Target, a KTSC domain-containing protein from Bacillaceae: METVELNHGKLSYIEYDETNRHLHVHFKNGEYVIYYEVYKLDYVGFLSTKNYTEFFEERIEPRYPSRTIS

Starting antibody Fv: VH: EVQLVQSGAEVKKPGASVKVSCKASGYGFTKYYFHWVRQAPGQGLEWIGGINLRLGTTKYRQKFQGRVTMTADTSTSTVYMELSSLRSEDTAVYYCAREVKYERNGYNVNLIAVWGQGTLVTVSS VL: DVQVTQSPSSLSASVGDRVTITCRSSQSVPPRPRRNKLSWYLHKPGKAPQLLIYEISNRLSGVPDRFSGSGSGTDFTLTISSLQPEDFATYYCMQSYGRIATFGQGTKVEIK

In silico complex, binder last:
Amino acid sequence: METVELNHGKLSYIEYDETNRHLHVHFKNGEYVIYYEVYKLDYVGFLSTKNYTEFFEERIEPRYPSRTIS
Amino acid sequence: EVQLVQSGAEVKKPGASVKVSCKASGYGFTKYYFHWVRQAPGQGLEWIGGINLRLGTTKYRQKFQGRVTMTADTSTSTVYMELSSLRSEDTAVYYCAREVKYERNGYNVNLIAVWGQGTLVTVSS
Amino acid sequence: DVQVTQSPSSLSASVGDRVTITCRSSQSVPPRPRRNKLSWYLHKPGKAPQLLIYEISNRLSGVPDRFSGSGSGTDFTLTISSLQPEDFATYYCMQSYGRIATFGQGTKVEIK
Repeated sequence: METVELNHGKLSYIEYDETNRHLHVHFKNGEYVIYYEVYKLDYVGFLSTKNYTEFFEERIEPRYPSRTIS
Repeated sequence: EVQLVQSGAEVKKPGASVKVSCKASGYGFTKYYFHWVRQAPGQGLEWIGGINLRLGTTKYRQKFQGRVTMTADTSTSTVYMELSSLRSEDTAVYYCAREVKYERNGYNVNLIAVWGQGTLVTVSS
Repeated sequence: DVQVTQSPSSLSASVGDRVTITCRSSQSVPPRPRRNKLSWYLHKPGKAPQLLIYEISNRLSGVPDRFSGSGSGTDFTLTISSLQPEDFATYYCMQSYGRIATFGQGTKVEIK
């Protein structure tokens, strides 16, 4: 599971567990949220976007179940 | 429980601006999404836009782009909607609403389920 | 922009009647349960809107069993199996994508 730095808006870094389809999202304020059932295609799209915050807000945050860890 | 308390009724002239406030109770204010919705007399509900406090972003319906600004003050747990260049057709009851995290089958979903009491804005000469 | 159209715009009914309201979206949504953000709201004069049904068919806690939702693709239905006095109100469907919400024009349910 590789760490990908975003450093954009409130987003710090992410990690994608492809086997379990978990997207780990770390915010600059220390908040940590896991999004479940995240398709590989959405993760690849996330890495390729020109605007990380916009993609997250439109394609990840409202679409996938989640659990706030911290 | 979260409650949303809005500012009182306003009477404005065409061309003026109005700023409606919505104070949220409870903890975790900065983690929520707030929506603004209005209802003009004899009309249905109309979504104006929203503010994502977690991300610090806003989205506005195209019709309102350029006339609406949504902001927040974290020290008072208050969100605001300012509508400028008012016209008579902007006469409406303005509602703020907050998303809640609703647990279903071990996961959370976001629902627009907590609403303020509404603020009547009247635009007349 | 997505457009959402309700039918009928109004109807008259008696207590005990079965009422059906339909909602059609201008944009088809692929069937993914967590992406089908079609909700139904009840709105009475002088009160804030009240969420009844979320994700097409799930009743919010405390909503009576007589309310049910169904549908897929572009066509959705709210059914009230036996209308009660407190059910006379205007009903709205609402479709959301990426937090942009679009309400139908409303269906006013009036006493006959």

Binder residues are prefixed HC (heavy chain) or LC (light chain), and unprefixed residues belong to the target. Numbering is sequential along each chain and follows no antibody scheme. All structures are computational predictions, and all effects are calculated from their interfaces rather than measured.

The site spans a helical stretch bearing F56, P62, R63 and the acidic E57, E58 and E61, and strands bearing F27, E31, Y35, Y36 and S66 to T68. Loops contribute K10, E37 and P65. In the starting complex, CDR-H2 meets the helical glutamates and reaches across to F27 and E31, while CDR-H3 lies against Y36 and P65. Basic LC residues sit near E37 and E61 to R63. Each mutant is compared with the parent sequence, meaning the best design up to that point.

The first mutant is HC T57L/LC R32K. HC T57 hydrogen-bonds to E57, and LC R32 rests against Y39, close to the like charge of R63. The pair is predicted to be neutral. The leucine contacts T53 and E57, the lysine only grazes Y39, and HC N52 trades its hydrogen bond to E57 for packing. The added packing may offset the lost polar contacts. The parent sequence is kept.

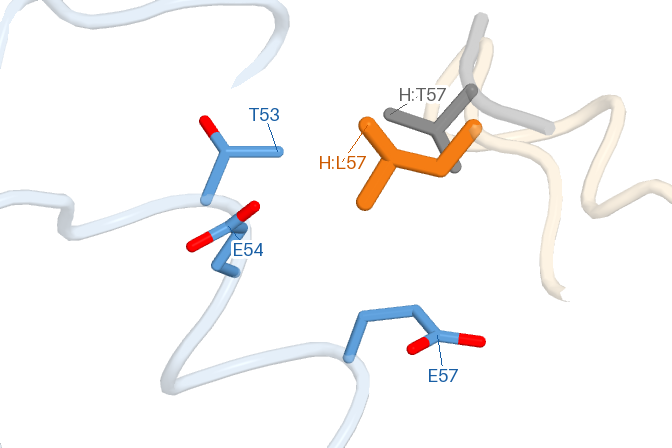
HC T57L beside T53, E54 and E57, with the old side chain in gray, the new one in orange and target residues in blue. These views use one predicted model apiece and draw its polar contacts as dashes; the text counts only contacts that most of the models share.

HC R54Y/L55H changes adjacent CDR-H2 residues. HC R54 lies against F27, forms salt bridges with E31 and E61 and hydrogen-bonds to Y35, while HC L55 contacts F56 and E57. This mutant is expected to be a much weaker binder. It cannot be placed reliably on the target, so its contacts are unknown. Removing a positive charge from between two glutamates is a plausible cause, though the more polar histidine may contribute.

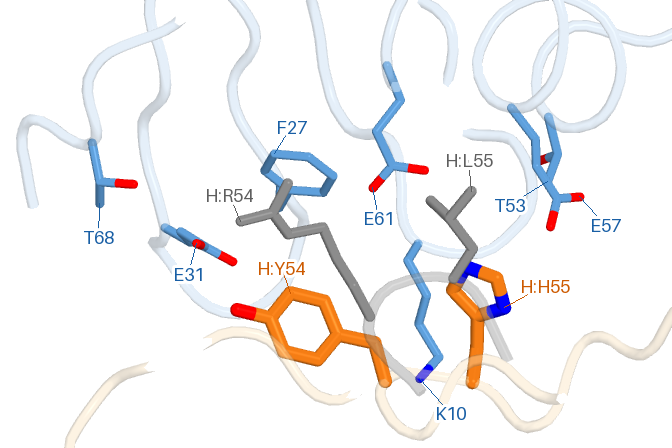
HC R54Y/L55H overlaid on the parent pose, near F27, E31, E57 and E61.

In CDR-L1, LC P33R/R35N replaces a proline with no persistent target contact and an arginine that touches the similarly charged R63. Predicted binding is essentially unchanged, and neither mutation is retained. LC R33 finds no stable partner, LC N35 settles against P62, and LC K37 loses its hydrogen bond to the P62 backbone. Any relief of repulsion appears small or is cancelled by that loss.

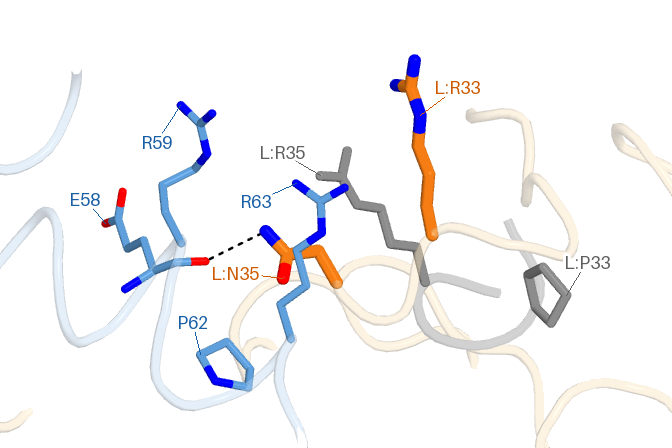
LC P33R/R35N near P62 and R63, with the parent overlaid on the mutant pose.

HC L55E/K59D puts acids in place of the leucine that contacts F56 and E57 and the lysine that pairs with E58. The combination is predicted to be strongly deleterious, and no dependable binding geometry emerges. Both carboxylates would face an already acidic helix, so repulsion probably compounds the loss of hydrophobic contact and a salt bridge.

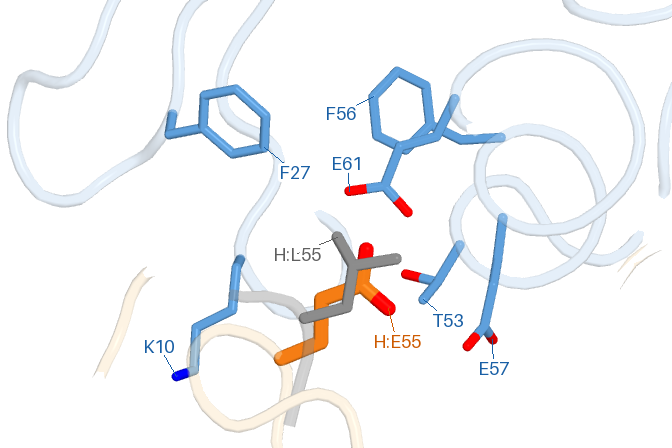
HC L55E overlaid on the parent pose, near F27, F56, E57 and E61.

LC R35V/K37V removes the arginine beside R63 and the lysine that hydrogen-bonds to the P62 backbone. The mutant is expected to bind about as well as the parent sequence, which stays in place. LC V35 makes only marginal contact with R63, and LC V37 has no lasting contact. Together with the earlier asparagine at LC position 35, this suggests that neither basic side chain is essential.

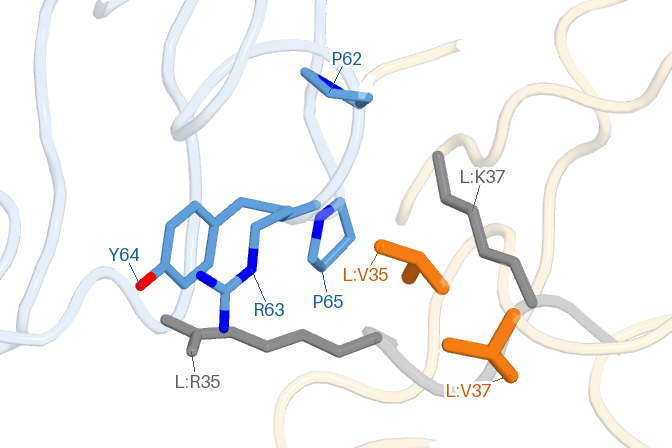
LC R35V/K37V near P62, R63 and P65, with the parent overlaid on the mutant pose.

HC N52Y exchanges a compact amide, hydrogen-bonded to E57 and E61, for an aromatic ring. A far weaker binder is expected, and the modelled complex is too uncertain to assign contacts. The likeliest explanation is steric, since a tyrosine may not fit where asparagine sits so close to the helix.

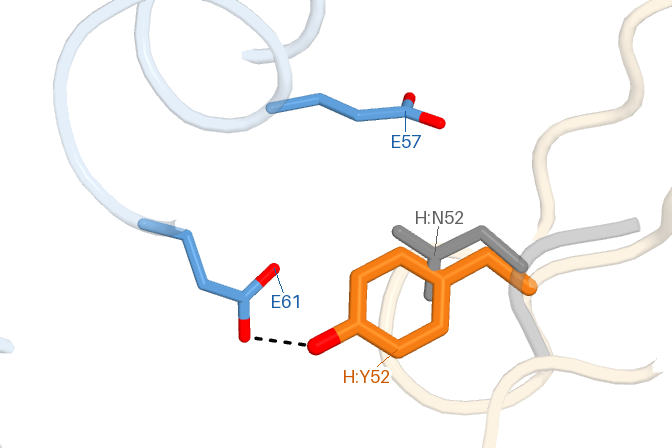
HC N52Y with E57 and E61.

HC Y107F removes the hydroxyl from the CDR-H3 ring that lies against Y36 and P65. The mutation is predicted to be beneficial and enters the parent sequence. Phenylalanine keeps both contacts and adds S66 and R67. Nearby, HC N105 gains a backbone hydrogen bond to R67 and HC N108 bonds to S66 and T68, although HC N52 loses its bond to E61. Without the hydroxyl, the ring may seat more easily and draw the loop against the strand.

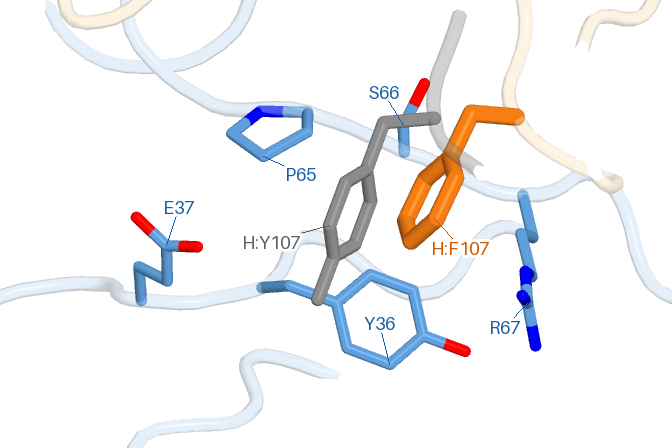
HC Y107F among Y36, P65, S66 and R67.

HC L55A/F107L shrinks two hydrophobic residues, the leucine on F56 and E57 and the phenylalanine spanning Y36 and P65 to R67. This mutant is expected to be a weaker binder. The alanine retains only E57, and the new leucine only Y36. HC R54 also leaves F27 and E31 for E57. Both smaller side chains probably cover their patches less well, but their effects cannot be separated.

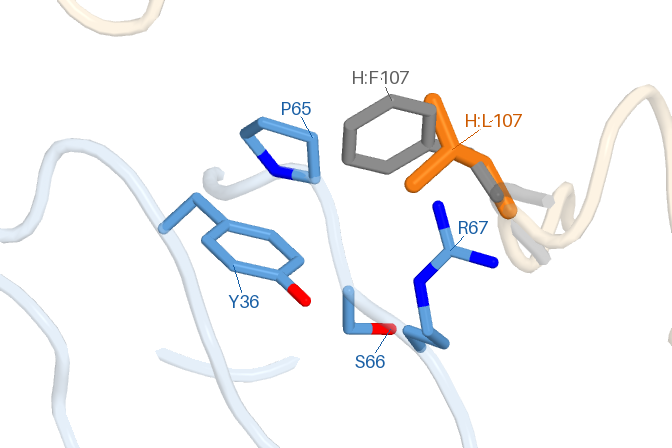
HC F107L with Y36, P65, S66 and R67.

HC R54H/F107Y replaces the arginine that engages F27, E31 and E61, and returns the hydroxyl to the ring on Y36 and P65. The predicted effect is strongly deleterious. The binder shifts, with HC H54 hydrogen-bonding to E57, HC L55 leaving F56 and HC Y107 touching Y36 and R67. The reversion presumably gives up the earlier gain, while histidine, short and mostly uncharged, is poorly suited to bridging two glutamates.

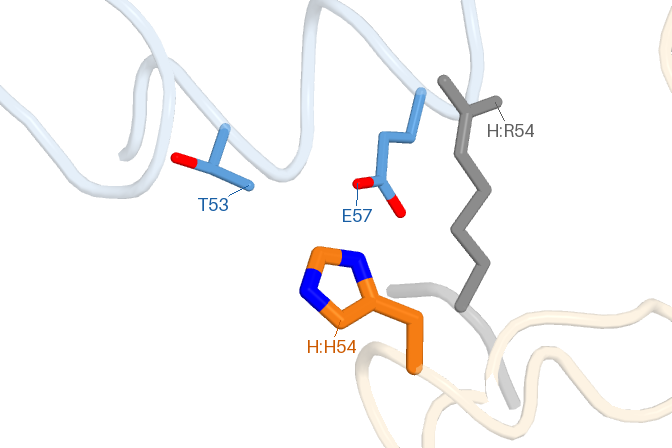
HC R54H near T53 and E57, with the parent overlaid on the mutant pose.

HC G106W/LC R34Y introduces aromatics at two lightly engaged positions. In the parent sequence, the glycine skims S66 and R67, and the arginine skims R63 and Y64. Weaker binding is expected. The tryptophan contacts Y36 and makes a backbone hydrogen bond to R67, and the tyrosine bonds to R63. However, HC F107 loses S66 and R67, and HC N105 loses its bond to R67. The new contacts may come at the cost of a better CDR-H3 fit.

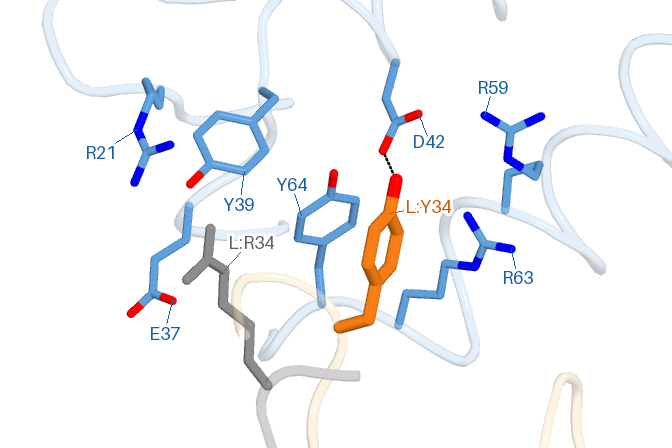
LC R34Y near E37, Y39, R63 and Y64.

HC L53R/LC R34Q alters a leucine that just reaches K10, along with the same arginine near R63 and Y64. The pair is predicted to be highly deleterious. The glutamine contacts R63, but HC R53 has no consistent partner. The pose changes, and HC R54 gives up F27, E31 and E61 to pair with E57. A positive charge near K10 may displace CDR-H2, although a cost from losing LC R34 cannot be excluded.

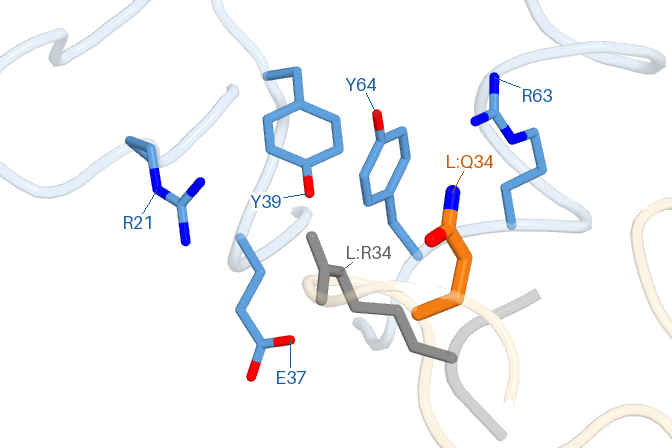
LC R34Q near E37, Y39, R63 and Y64.

HC F107D substitutes a small acid for the ring that covers Y36 and P65 to R67. The result is expected to be a much weaker binder. Aspartate scarcely reaches P65, and the backbone hydrogen bonds from HC N105 to R67 and from HC N108 to S66 disappear. This single mutation suggests that the ring both supplies hydrophobic contact and holds its neighbours against the strand.

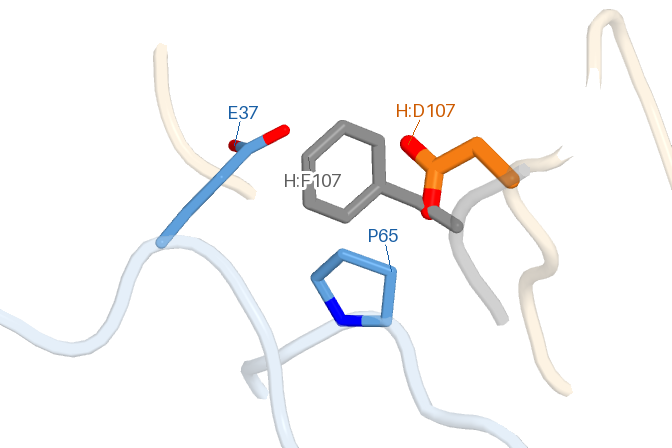
HC F107D near E37 and P65, with the parent overlaid on the mutant pose.

HC R54N/N108E changes two loops at once. The arginine contacts F27, E31 and E61, while the asparagine pairs backbone to backbone with S66 and also hydrogen-bonds to S66 and T68. These mutations are predicted to be severely deleterious, with no trustworthy pose to inspect. Loss of the arginine's charge and reach is a likely factor, and the glutamate's own effect remains unresolved.

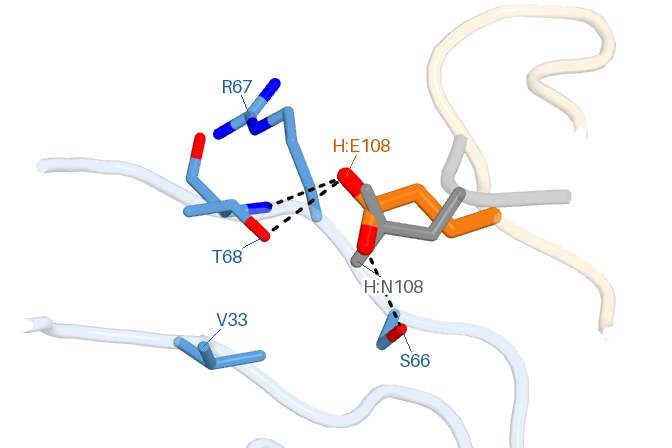
HC N108E with V33, S66, R67 and T68.

HC K101R/N108D modifies a lysine at the fringe of E31 and T68 and the asparagine bonded to S66 and T68. This mutant is expected to be a stronger binder and becomes the parent sequence. HC R101 rests on T68. HC D108 keeps the backbone pairing with S66, contacts R67 and hydrogen-bonds to T68, now including its backbone. A closer fit to the strand apparently outweighs several losses, among them the salt bridge from HC R54 to E61. Neither mutation can be credited alone.

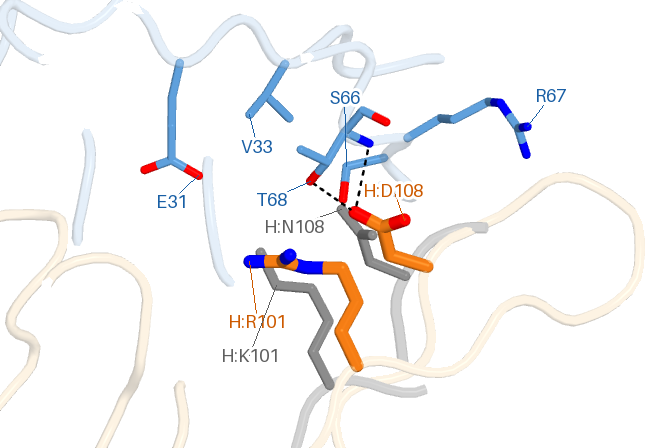
HC K101R/N108D with E31, S66, R67 and T68.

HC K31R/G56D replaces a CDR-H1 lysine that now contacts E31 and a CDR-H2 glycine at the edge of K10. The pair is predicted to be beneficial, and both mutations are carried forward. HC R31 stays on E31, and HC D56 lies against K10. HC R54 regains its salt bridge with E61, and HC D108 adds a hydrogen bond to S66. Charge complementarity may explain the gain, although neither new side chain forms a salt bridge itself.

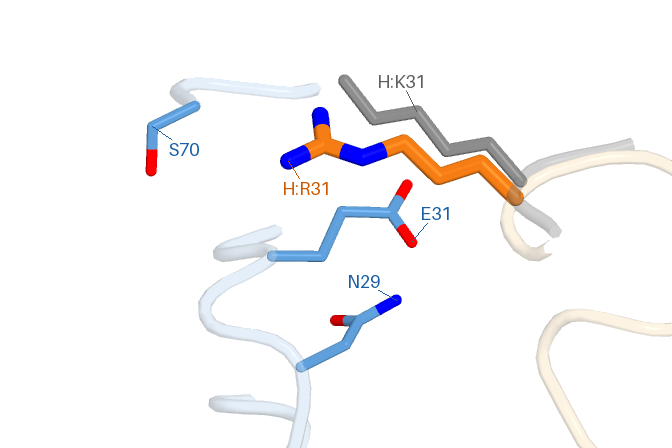
HC K31R near N29, E31 and S70.

HC R54I places a branched hydrophobic residue where arginine contacts F27, bridges E31 and E61 and bonds to Y35. A weaker binder is expected. Isoleucine preserves only the F27 contact, while HC R31 picks up a salt bridge with E31. These interactions may explain why the loss is smaller than in the other mutants at this position, though each of those carries a second mutation. Hydrophobic contact alone does not appear to replace the arginine's polar network.

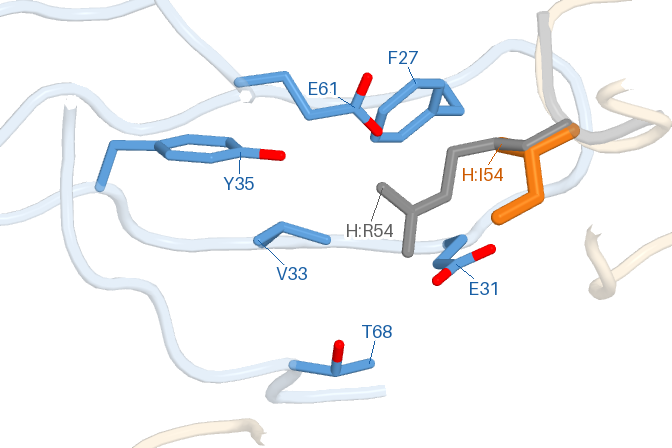
HC R54I among F27, E31, Y35 and E61.

HC D108S/LC R35A shortens the aspartate bound along S66 to T68 and the arginine resting on R63. The prediction is strongly deleterious. Serine loses the hydrogen bonds and only brushes P65 and S66, alanine hardly reaches R63, and HC R101 leaves T68. Because earlier mutants replacing LC R35 are predicted to be neutral, the serine is the more probable cause.

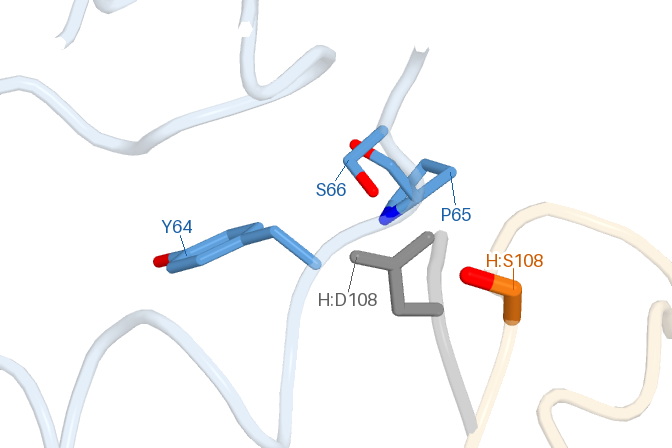
HC D108S near Y64, P65 and S66, with the parent overlaid on the mutant pose.

HC L55Y enlarges the leucine that now sits against F27, F56 and E57. This mutant is expected to be a far weaker binder. Tyrosine keeps those contacts and extends to E61, which loses its salt bridge with HC R54. The contacts do not fully explain the size of the effect, since HC K101R/N108D loses the same bridge yet is predicted to be beneficial. Crowding or an unfavorably buried hydroxyl may add to the cost.

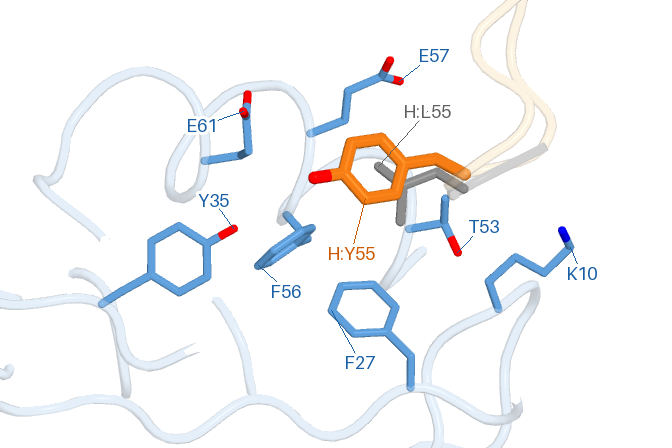
HC L55Y among F27, F56, E57 and E61.

The best design in the series carries HC K31R/G56D/K101R/Y107F/N108D with an unchanged LC. Its interface is modelled with confidence, and it is expected to be a much stronger binder than the starting Fv.

Final sequence: VH: EVQLVQSGAEVKKPGASVKVSCKASGYGFTRYYFHWVRQAPGQGLEWIGGINLRLDTTKYRQKFQGRVTMTADTSTSTVYMELSSLRSEDTAVYYCAREVRYERNGFDVNLIAVWGQGTLVTVSS VL: DVQVTQSPSSLSASVGDRVTITCRSSQSVPPRPRRNKLSWYLHKPGKAPQLLIYEISNRLSGVPDRFSGSGSGTDFTLTISSLQPEDFATYYCMQSYGRIATFGQGTKVEIK

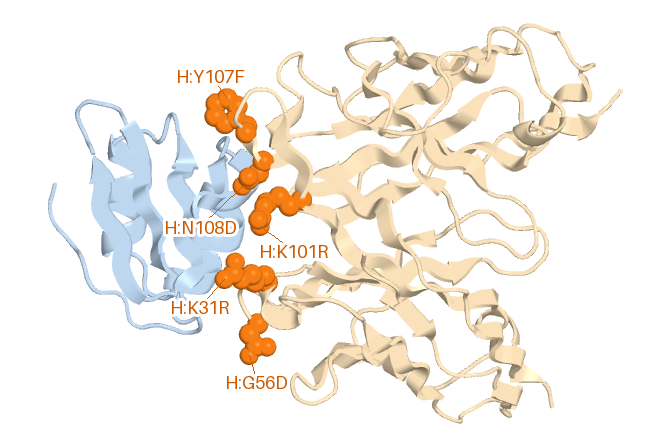
The final complex, with the target in pale blue, the binder in pale orange and side chains that differ from the start as orange spheres.

Against this target, the predictions favor an interface carried by two HC loops. In CDR-H2, they favor arginine at HC 54 to span F27, E31, Y35 and E61, a medium-sized aliphatic residue at HC 55 and a compact polar one at HC 52. In CDR-H3, they favor phenylalanine at HC 107 over Y36 and P65, and a short hydrogen-bonding side chain at HC 108 along S66 to T68, best as aspartate together with HC R101. At the rim, HC R31 and HC D56 are favored as a pair, each facing an opposite charge. HC 57 and LC 32, 33, 35 and 37 appear more tolerant of change.

The predictions disfavor tyrosine at HC 52 or 55, replacement of HC R54, and loss of the ring at HC 107. On the less direct evidence of paired mutations, they also disfavor acids at HC 55 and 59 facing the glutamate-rich helix, serine at HC 108, and peripheral changes that dislodge either loop.